Biochemist: The target is holo-[acyl-carrier-protein] synthase from Candidatus Calescamantes bacterium.

Target sequence: MMVKGVGIDIIRISRVEKVYSTHGERFLKRVFSDEEIRYILRSEAKFLERVASTFSAKEAVFKTIGMKRPIIFREIEIIRKPFPSVRIYGHTKDEALRKGIHQIFVSISHDGDLCITIAIAVG

Starting minibinder: DEEIVELLKRALRDVFDRIGDIKIVDKAFDKIVELLRSAGFSDEEIEKIEDSYEEVKEELKKEQ

Here is the predicted structure of the unmutated complex.
């Protein structure tokens, strides 16, 4: 098993707040799966953190694959139980498989206004 | 930035522990250091991250 790519994403939660205040629920539905939205909405207190961390994880995962933008965000799903993991669908999955990627590990850390995600693709 | 470095250390330790395989972890870390240098992290910031990685590496060796 070999490392096929790595990705890092750093985002400020306050920046996500500005995007959400501008686009509202349309942004959430365009970017996140129903399961991700369910996780995000589980806590009002953590809503923005969860939006930011989930969005950042998709960016980090995308970077491990090395495909051209734009990102099809709904094709990269972040699963939270029992720890953050990744499911990939559609064209994004086809490209990952073409590059020999069979698994992507992801870790998310945040403190205050900062959220950092690291992703490692192997195959 | 010290806050960014600390968050990176936490994320790295978490993902490396879940991977577990020291050969994979070592190769991934080499690539991550390359990314950090290209993103403008200082030698001092990278050294702190490398020190943290050495601790993780020693823990993984003990578990094998």
């Amino acid at each position: 098993m070999m490392v096929k790519g790595v990705g890092i994403d750093i985002i400020r939660i306050s920046r996500v707040e500005k995007v959400y205040s501008t686009h509202g629920e349309r942004f959430l539905k365009r970017v996140f799966s129903d399961e991700e939205i369910r996780y995000i909405l589980r806590s009002e207190a953590k809503f923005l953190e969860r939006v930011a961390s989930t969005f950042s994880a998709k960016e980090a995962v995308f970077k491990t694959i090395g495909m051209k933008r734009p990102i099809i965000f709904r094709e990269i799903e972040i699963i939270r139980k029992p720890f953050p993991s990744v499911r990939i669908y559609g064209h994004t999955k086809d490209e990952a498989l073409r590059k020999g990627i069979h698994q992507i590990f992801v870790s998310i850390s945040h403190d205050g206004d900062l959220c950092i995600t690291i992703a490692i693709a192997v195959g | 930035d010290e806050e960014i470095v600390e968050l990176l250390k936490r994320a790295l330790r978490d993902v490396f522990d879940r991977i577990g395989d020291i050969k994979i972890v070592d190769k991934a870390f080499d690539k991550i250091v390359e990314l950090l240098r290209s993103a403008g992290f200082s030698d001092e910031e990278i050294e702190k991250i490398e020190d943290s990685y050495e601790e993780v590496k020693e823990e993984l060796k003990k578990e094998q």

Structural biologist: However plausible they seem, all the structures and binding effects here are computed, not measured.

Biochemist: What does mutating the binder's leucine 7 to phenylalanine do?

Structural biologist: The design ranks worse. Leu7, in the first helix, nestles against the target's Ser109, His110, Asp111, Leu114 and Ile116, and its backbone hydrogen-bonds to Ser109. Phe7 yields no reliable placement of the binder, perhaps because a rigid ring fits those close surroundings poorly. Leucine stays.

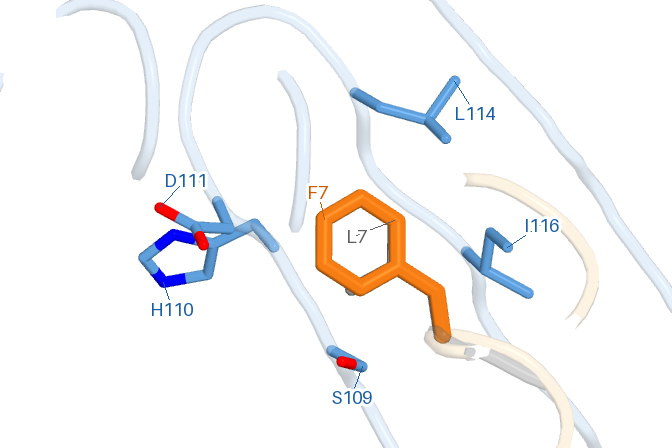
Leucine 7 to phenylalanine near target Ser109, His110, Asp111, Leu114 and Ile116, with the old side chain gray, the new one orange and target residues blue. Only one of the repeated predictions is pictured each time, with dashes for its possible hydrogen bonds; some don't hold up in repeat predictions, and the text doesn't count them.

Biochemist: And valine 15 to threonine?

Structural biologist: The ranking is essentially unchanged. Val15 touches the target's Phe105, Ser107 and Ile120, while Thr15, similar in shape but polar, keeps only Ile120. The lost contacts seem to cost little, but the baseline retains valine.

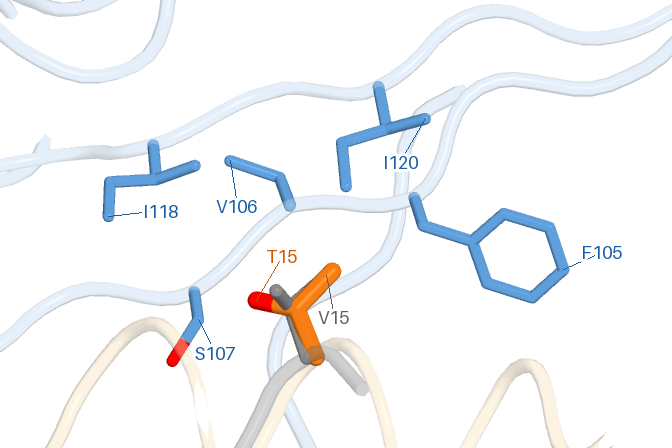
Valine 15 to threonine, with target Phe105, Val106, Ser107, Ile118 and Ile120.

Biochemist: How about isoleucine 19 to leucine together with leucine 35 to arginine?

Structural biologist: The modelled interface improves, and both enter the baseline. Leu19 meets the target's Phe105 and Ile120, as isoleucine did. In the second helix, Leu35 rested against target Val6, whereas Arg35 hydrogen-bonds to that residue's backbone. Binder Leu36 also gains contact with target Ile8. The hydrogen bond is an appealing explanation, but this step cannot separate the mutations.

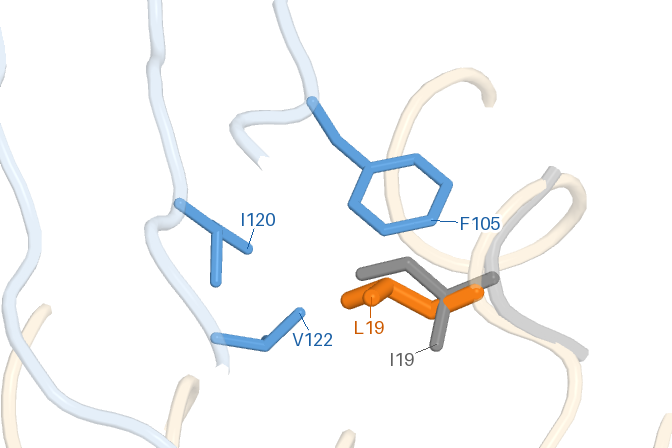
Isoleucine 19 to leucine, with target Phe105, Ile120 and Val122.

Biochemist: What happens with lysine 31 to tyrosine?

Structural biologist: It ranks about level with the baseline. Both side chains lie against the target's Val3 and Val6, so the ring apparently offers nothing beyond lysine's hydrocarbon stretch. Lys31 remains.

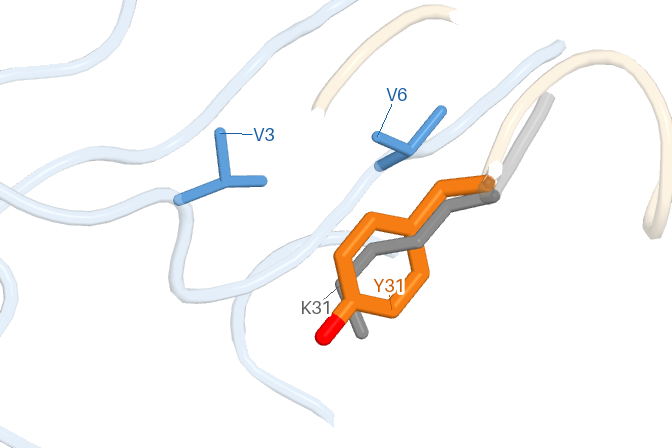
Lysine 31 to tyrosine beside target Val3 and Val6.

Biochemist: Suppose leucine 8 and leucine 12 both go to valine?

Structural biologist: That is predicted to destabilize the complex greatly. Both leucines contact the target's Ile118, and Leu8 also reaches Ile116. With the valines, the binder's position becomes uncertain. Shorter reach and valine's weaker preference for helices could both contribute, though neither mutation can be singled out. Both are dropped.

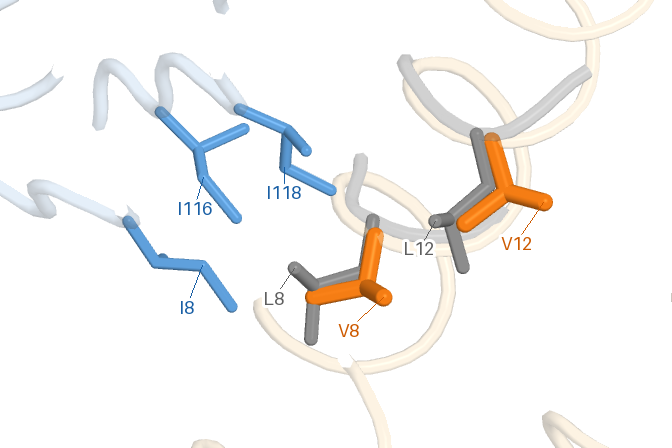
Leucines 8 and 12 to valine, with target Ile8, Ile116 and Ile118.

Biochemist: What about phenylalanine 16 to leucine?

Structural biologist: The modelled interface deteriorates. Phe16 leans on the target's Ile120, but Leu16 has no lasting contact with the target. The smaller side chain probably falls short, and the baseline keeps the ring.

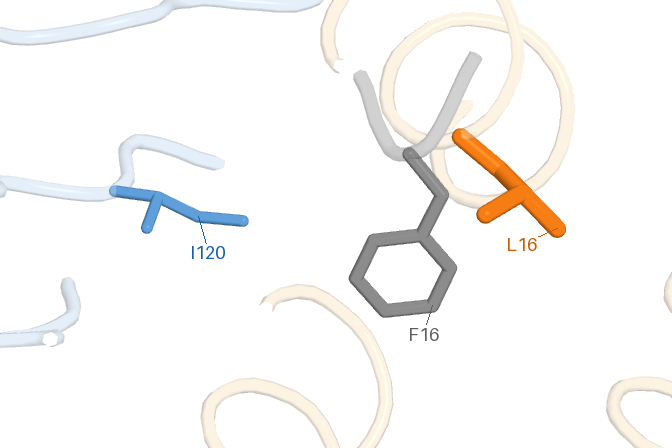
Phenylalanine 16 to leucine near target Ile120.

Biochemist: How does arginine 35 to isoleucine fare?

Structural biologist: Far worse in the ranking, so arginine stays. Isoleucine's side chain cannot replace the hydrogen bond to the backbone of target Val6, and no dependable binding arrangement emerges. The original leucine lacked that bond too, so isoleucine's branching close to the helix backbone may be an additional problem.

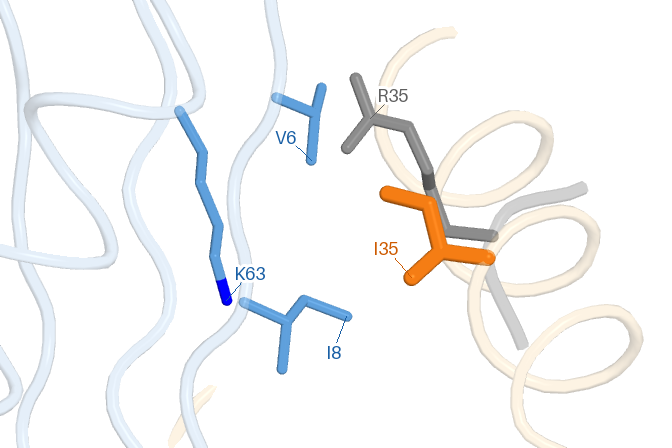
Arginine 35 to isoleucine, with target Val6, Ile8 and Lys63.

Biochemist: And lysine 27 to threonine?

Structural biologist: The modelled interface improves greatly, and Thr27 joins the baseline. Both residues touch the target's Val3 from the second helix, so the contacts don't explain the gain. A compact, uncharged side chain may simply sit more comfortably beside that valine.

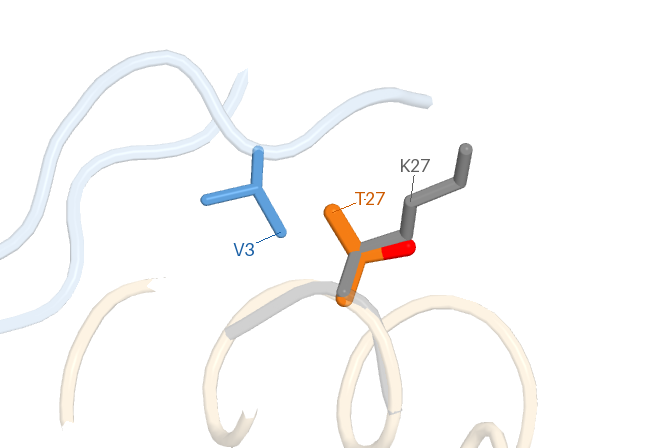
Lysine 27 to threonine beside target Val3.

Biochemist: What comes of alanine 11 to valine?

Structural biologist: The ranking hardly moves. Val11 preserves alanine's backbone hydrogen bond to target Ser107 and its contact with Ile118, and adds packing against Ser107, Ile108 and Ser109. Meanwhile, binder Arg10 gains a hydrogen bond to Ser109 and binder Leu7 loses one. Gains and losses may cancel, and Ala11 is retained.

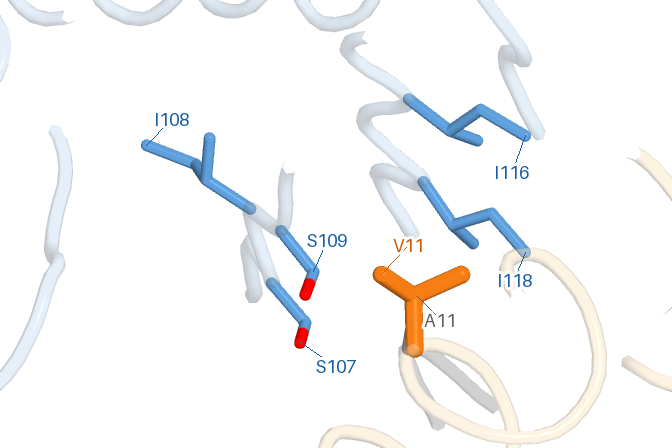
Alanine 11 to valine among target Ser107, Ile108, Ser109, Ile116 and Ile118.

Biochemist: What about leucine 8 to phenylalanine?

Structural biologist: It ranks much worse and is discarded. Phe8 keeps leucine's contacts with the target's Ile116 and Ile118 and extends to Ile8 and Ile10. Binder Phe41 also reaches Ile10, but binder Ile4 loses Ile116. The ring may disturb its neighbours' fit, so touching more of the target need not help.

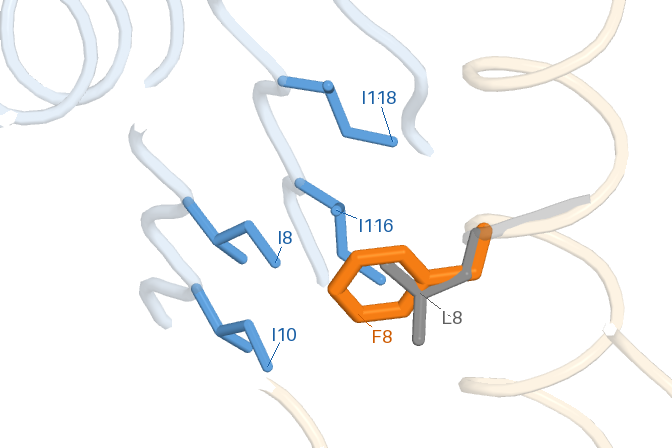
Leucine 8 to phenylalanine, with target Ile8, Ile10, Ile116 and Ile118.

Biochemist: And isoleucine 4 to tyrosine?

Structural biologist: The modelled interface deteriorates sharply. Ile4, near the start of the first helix, sits against the target's Ile116, whereas Tyr4 only grazes Leu114 and Ile116. This hydrophobic patch seems to suit a compact aliphatic group better than a long, polar-tipped ring. Isoleucine stays.

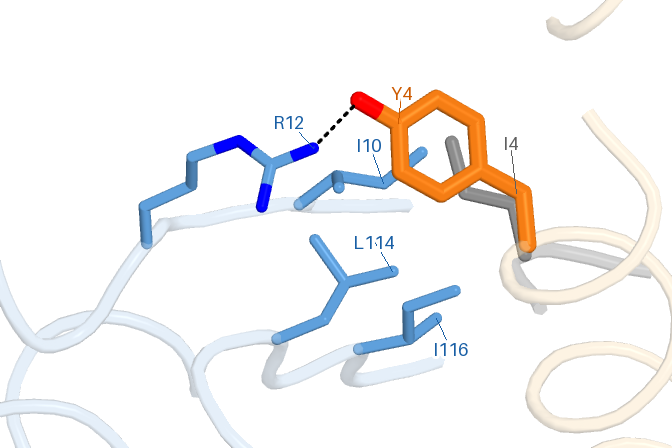
Isoleucine 4 to tyrosine, with target Ile10, Arg12, Leu114 and Ile116.

Biochemist: Take aspartate 14 to glutamate, paired with isoleucine 24 to valine.

Structural biologist: Together they are predicted to destabilize the complex substantially, and neither is kept. Glu14 still touches and hydrogen-bonds to the target's Ser107, and Val24 still meets its Met1. Each differs from the original by just one carbon, and the unchanged contacts reveal neither the cause nor which mutation matters.

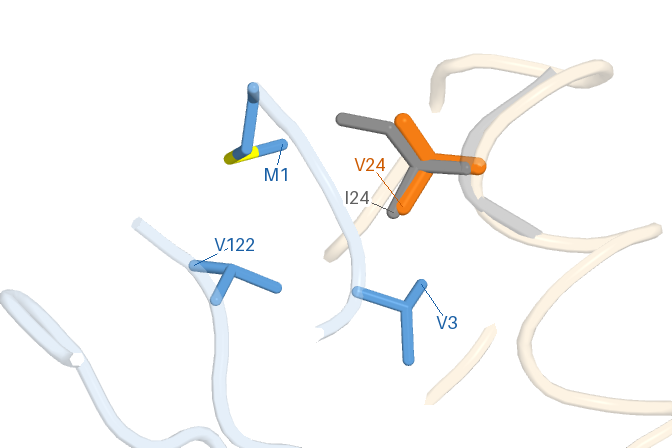
Isoleucine 24 to valine, with target Met1, Val3 and Val122.

Biochemist: What of phenylalanine 16 to isoleucine with arginine 35 to glutamine?

Structural biologist: That pair ranks far below the baseline and is set aside. Gln35 touches the target's Val6 and Ile8 and hydrogen-bonds to both backbones, while binder Phe41 gains target Ile10. However, Ile16 loses its hold on target Ile120, as does binder Leu19, and binder Val15 parts from target Phe105. Losing the ring is a plausible cause, given the Leu16 result, but glutamine's own effect is unknown.

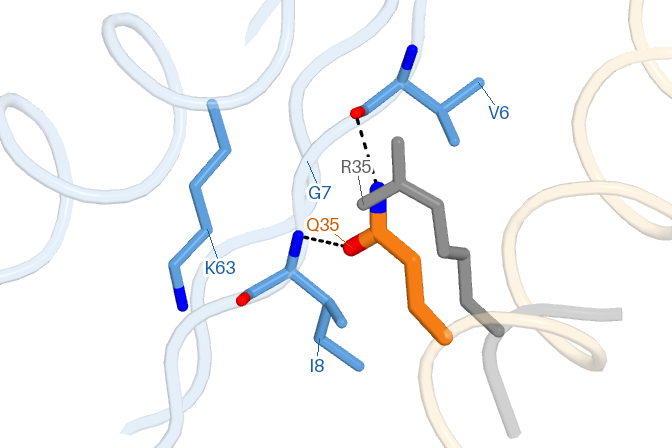
Arginine 35 to glutamine, with target Val6, Gly7, Ile8 and Lys63.

Biochemist: And alanine 11 to glycine plus leucine 12 to alanine?

Structural biologist: The modelled interface deteriorates badly, so the baseline stands. Both original residues contact the target's Ile118, and Ala11's backbone bonds to Ser107. The mutant has no trustworthy docked position. Trimming both probably removes hydrophobic cover, and glycine may loosen the helix, but their shares cannot be separated.

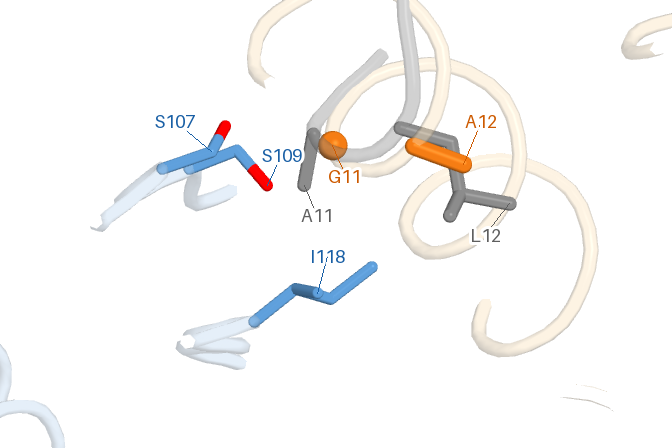
Alanine 11 to glycine and leucine 12 to alanine, with target Ser107, Ser109 and Ile118.

Biochemist: What if leucine 19 goes back to isoleucine?

Structural biologist: That is predicted to stabilize the complex, and Ile19 returns to the baseline. Either residue contacts the target's Phe105 and Ile120, so any advantage presumably lies in finer shape matching. It also suggests that Arg35 drove the earlier paired gain, although position 27 has changed since then.

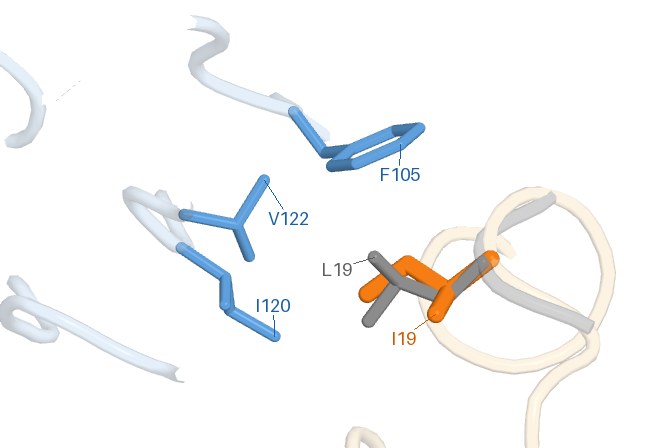
Leucine 19 to isoleucine, with target Phe105, Ile120 and Val122.

Biochemist: How about glutamate 6 to arginine?

Structural biologist: Predicted stability stays about the same. Glu6 has no persistent target partner, while Arg6 forms a salt bridge with the target's Asp111, and binder Phe41 picks up target Ile10. Charge pairs at an interface's edge compete with water, which may explain the lack of benefit. The mutation isn't adopted.

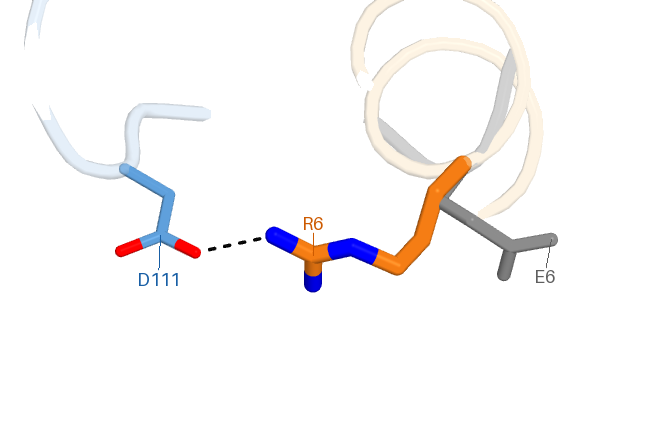
Glutamate 6 to arginine near target Asp111.

Biochemist: What follows from leucine 8 to threonine with arginine 18 to glutamate?

Structural biologist: A much worse ranking, and both are rejected. Leu8 covered the target's Ile116 and Ile118, while Arg18 lay against its Phe83 and hydrogen-bonded to the backbones of Pro84 and Val106. Now the binder shifts, with Thr8 merely brushing target Val6 and Glu18 brushing Ile10. Binder Ile32 gains target Ile120, but binder Ile4 and Leu7 lose Ile116, and Asp14 loses its Ser107 bond. Threonine is less hydrophobic, and glutamate cannot donate arginine's hydrogen bonds, so either could contribute.

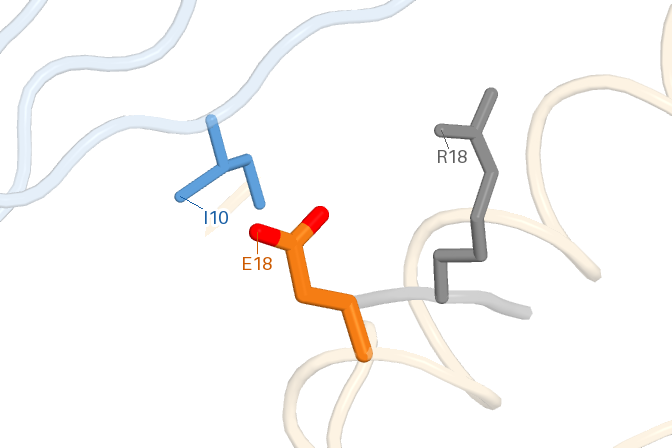
Arginine 18 to glutamate near target Ile10, with the old binder superimposed on the new pose.

Biochemist: And aspartate 14 to arginine?

Structural biologist: It is predicted to destabilize the complex. Asp14 touches and hydrogen-bonds to the target's Ser107, whereas Arg14 finds no consistent partner and the binder docks differently. A short hydrogen-bond acceptor seems better suited here, and aspartate stays.

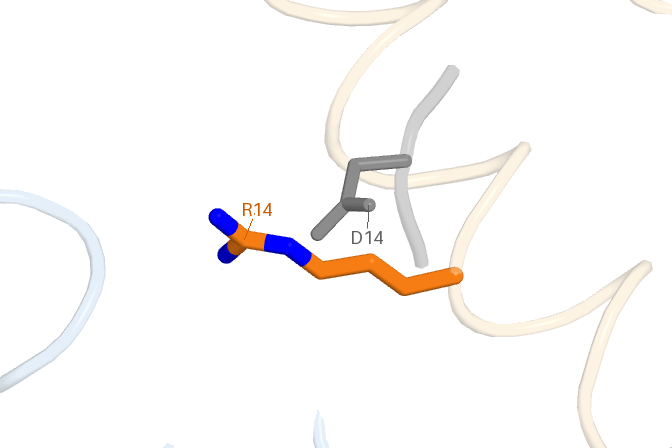
Aspartate 14 to arginine, with the old binder superimposed on the new pose and no target residue near enough to draw.

Biochemist: What about glutamate 3 to leucine with lysine 31 to isoleucine?

Structural biologist: The modelled interface neither improves nor deteriorates appreciably. Leu3 adds target Asp111 to glutamate's contact with Leu114, while Ile31 keeps target Val6 but loses Val3. Binder Ile32 gains target Ile8, and binder Arg35 stops packing against Val6. These exchanges may balance out, and neither mutation is carried forward.

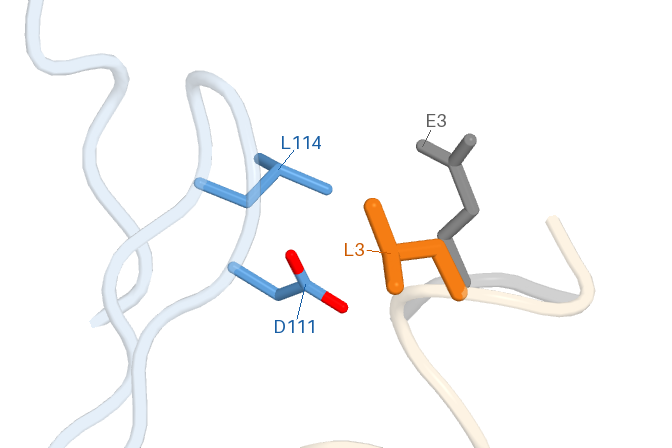
Glutamate 3 to leucine beside target Asp111 and Leu114.

Biochemist: Which design comes out best overall?

Structural biologist: The one differing from the start by lysine 27 to threonine and leucine 35 to arginine. It ranks far better than the starting design, and its interface is predicted with confidence.

Final sequence: DEEIVELLKRALRDVFDRIGDIKIVDTAFDKIVERLRSAGFSDEEIEKIEDSYEEVKEELKKEQ

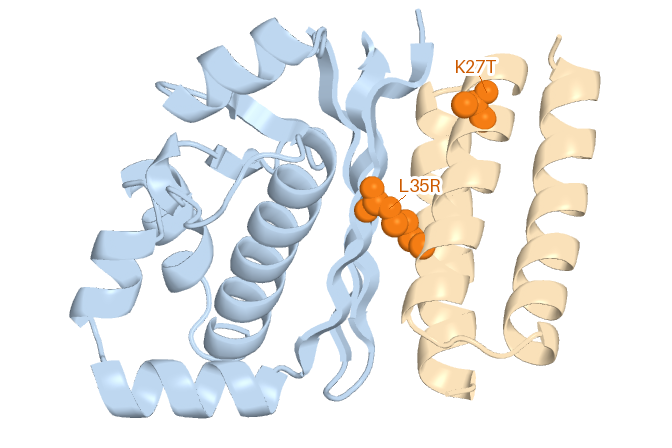
The final complex, with the target pale blue, the binder pale orange and side chains that differ from the start as orange spheres.

Biochemist: So what does this target want from a binder?

Structural biologist: The predictions favor closely fitted hydrophobic side chains over the target's strands. In the binder's first helix, that means Ile4, Leu7, Leu8 and Leu12 across the target's Leu114, Ile116 and Ile118, with alanine or valine at 11. Further along, they favor Phe16 against target Ile120, and isoleucine over leucine at 19, beside target Phe105.

The favored polar contacts are binder Asp14 with target Ser107 and binder Arg35 with the backbone of target Val6. Binder Arg18 also bonds to the target backbone, though its contribution is never isolated. In the second helix, compact Thr27 beside target Val3 gives the largest predicted gain.

Binder positions 3, 6, 15 and 31 appear tolerant of the substitutions tried. The predictions argue against aromatic rings at 4, 7 and 8, shrinking 16, arginine at 14, isoleucine at 35, and trimming 12 together with 8 or 11. Extra contacts or a new salt bridge do not by themselves bring stronger predicted binding.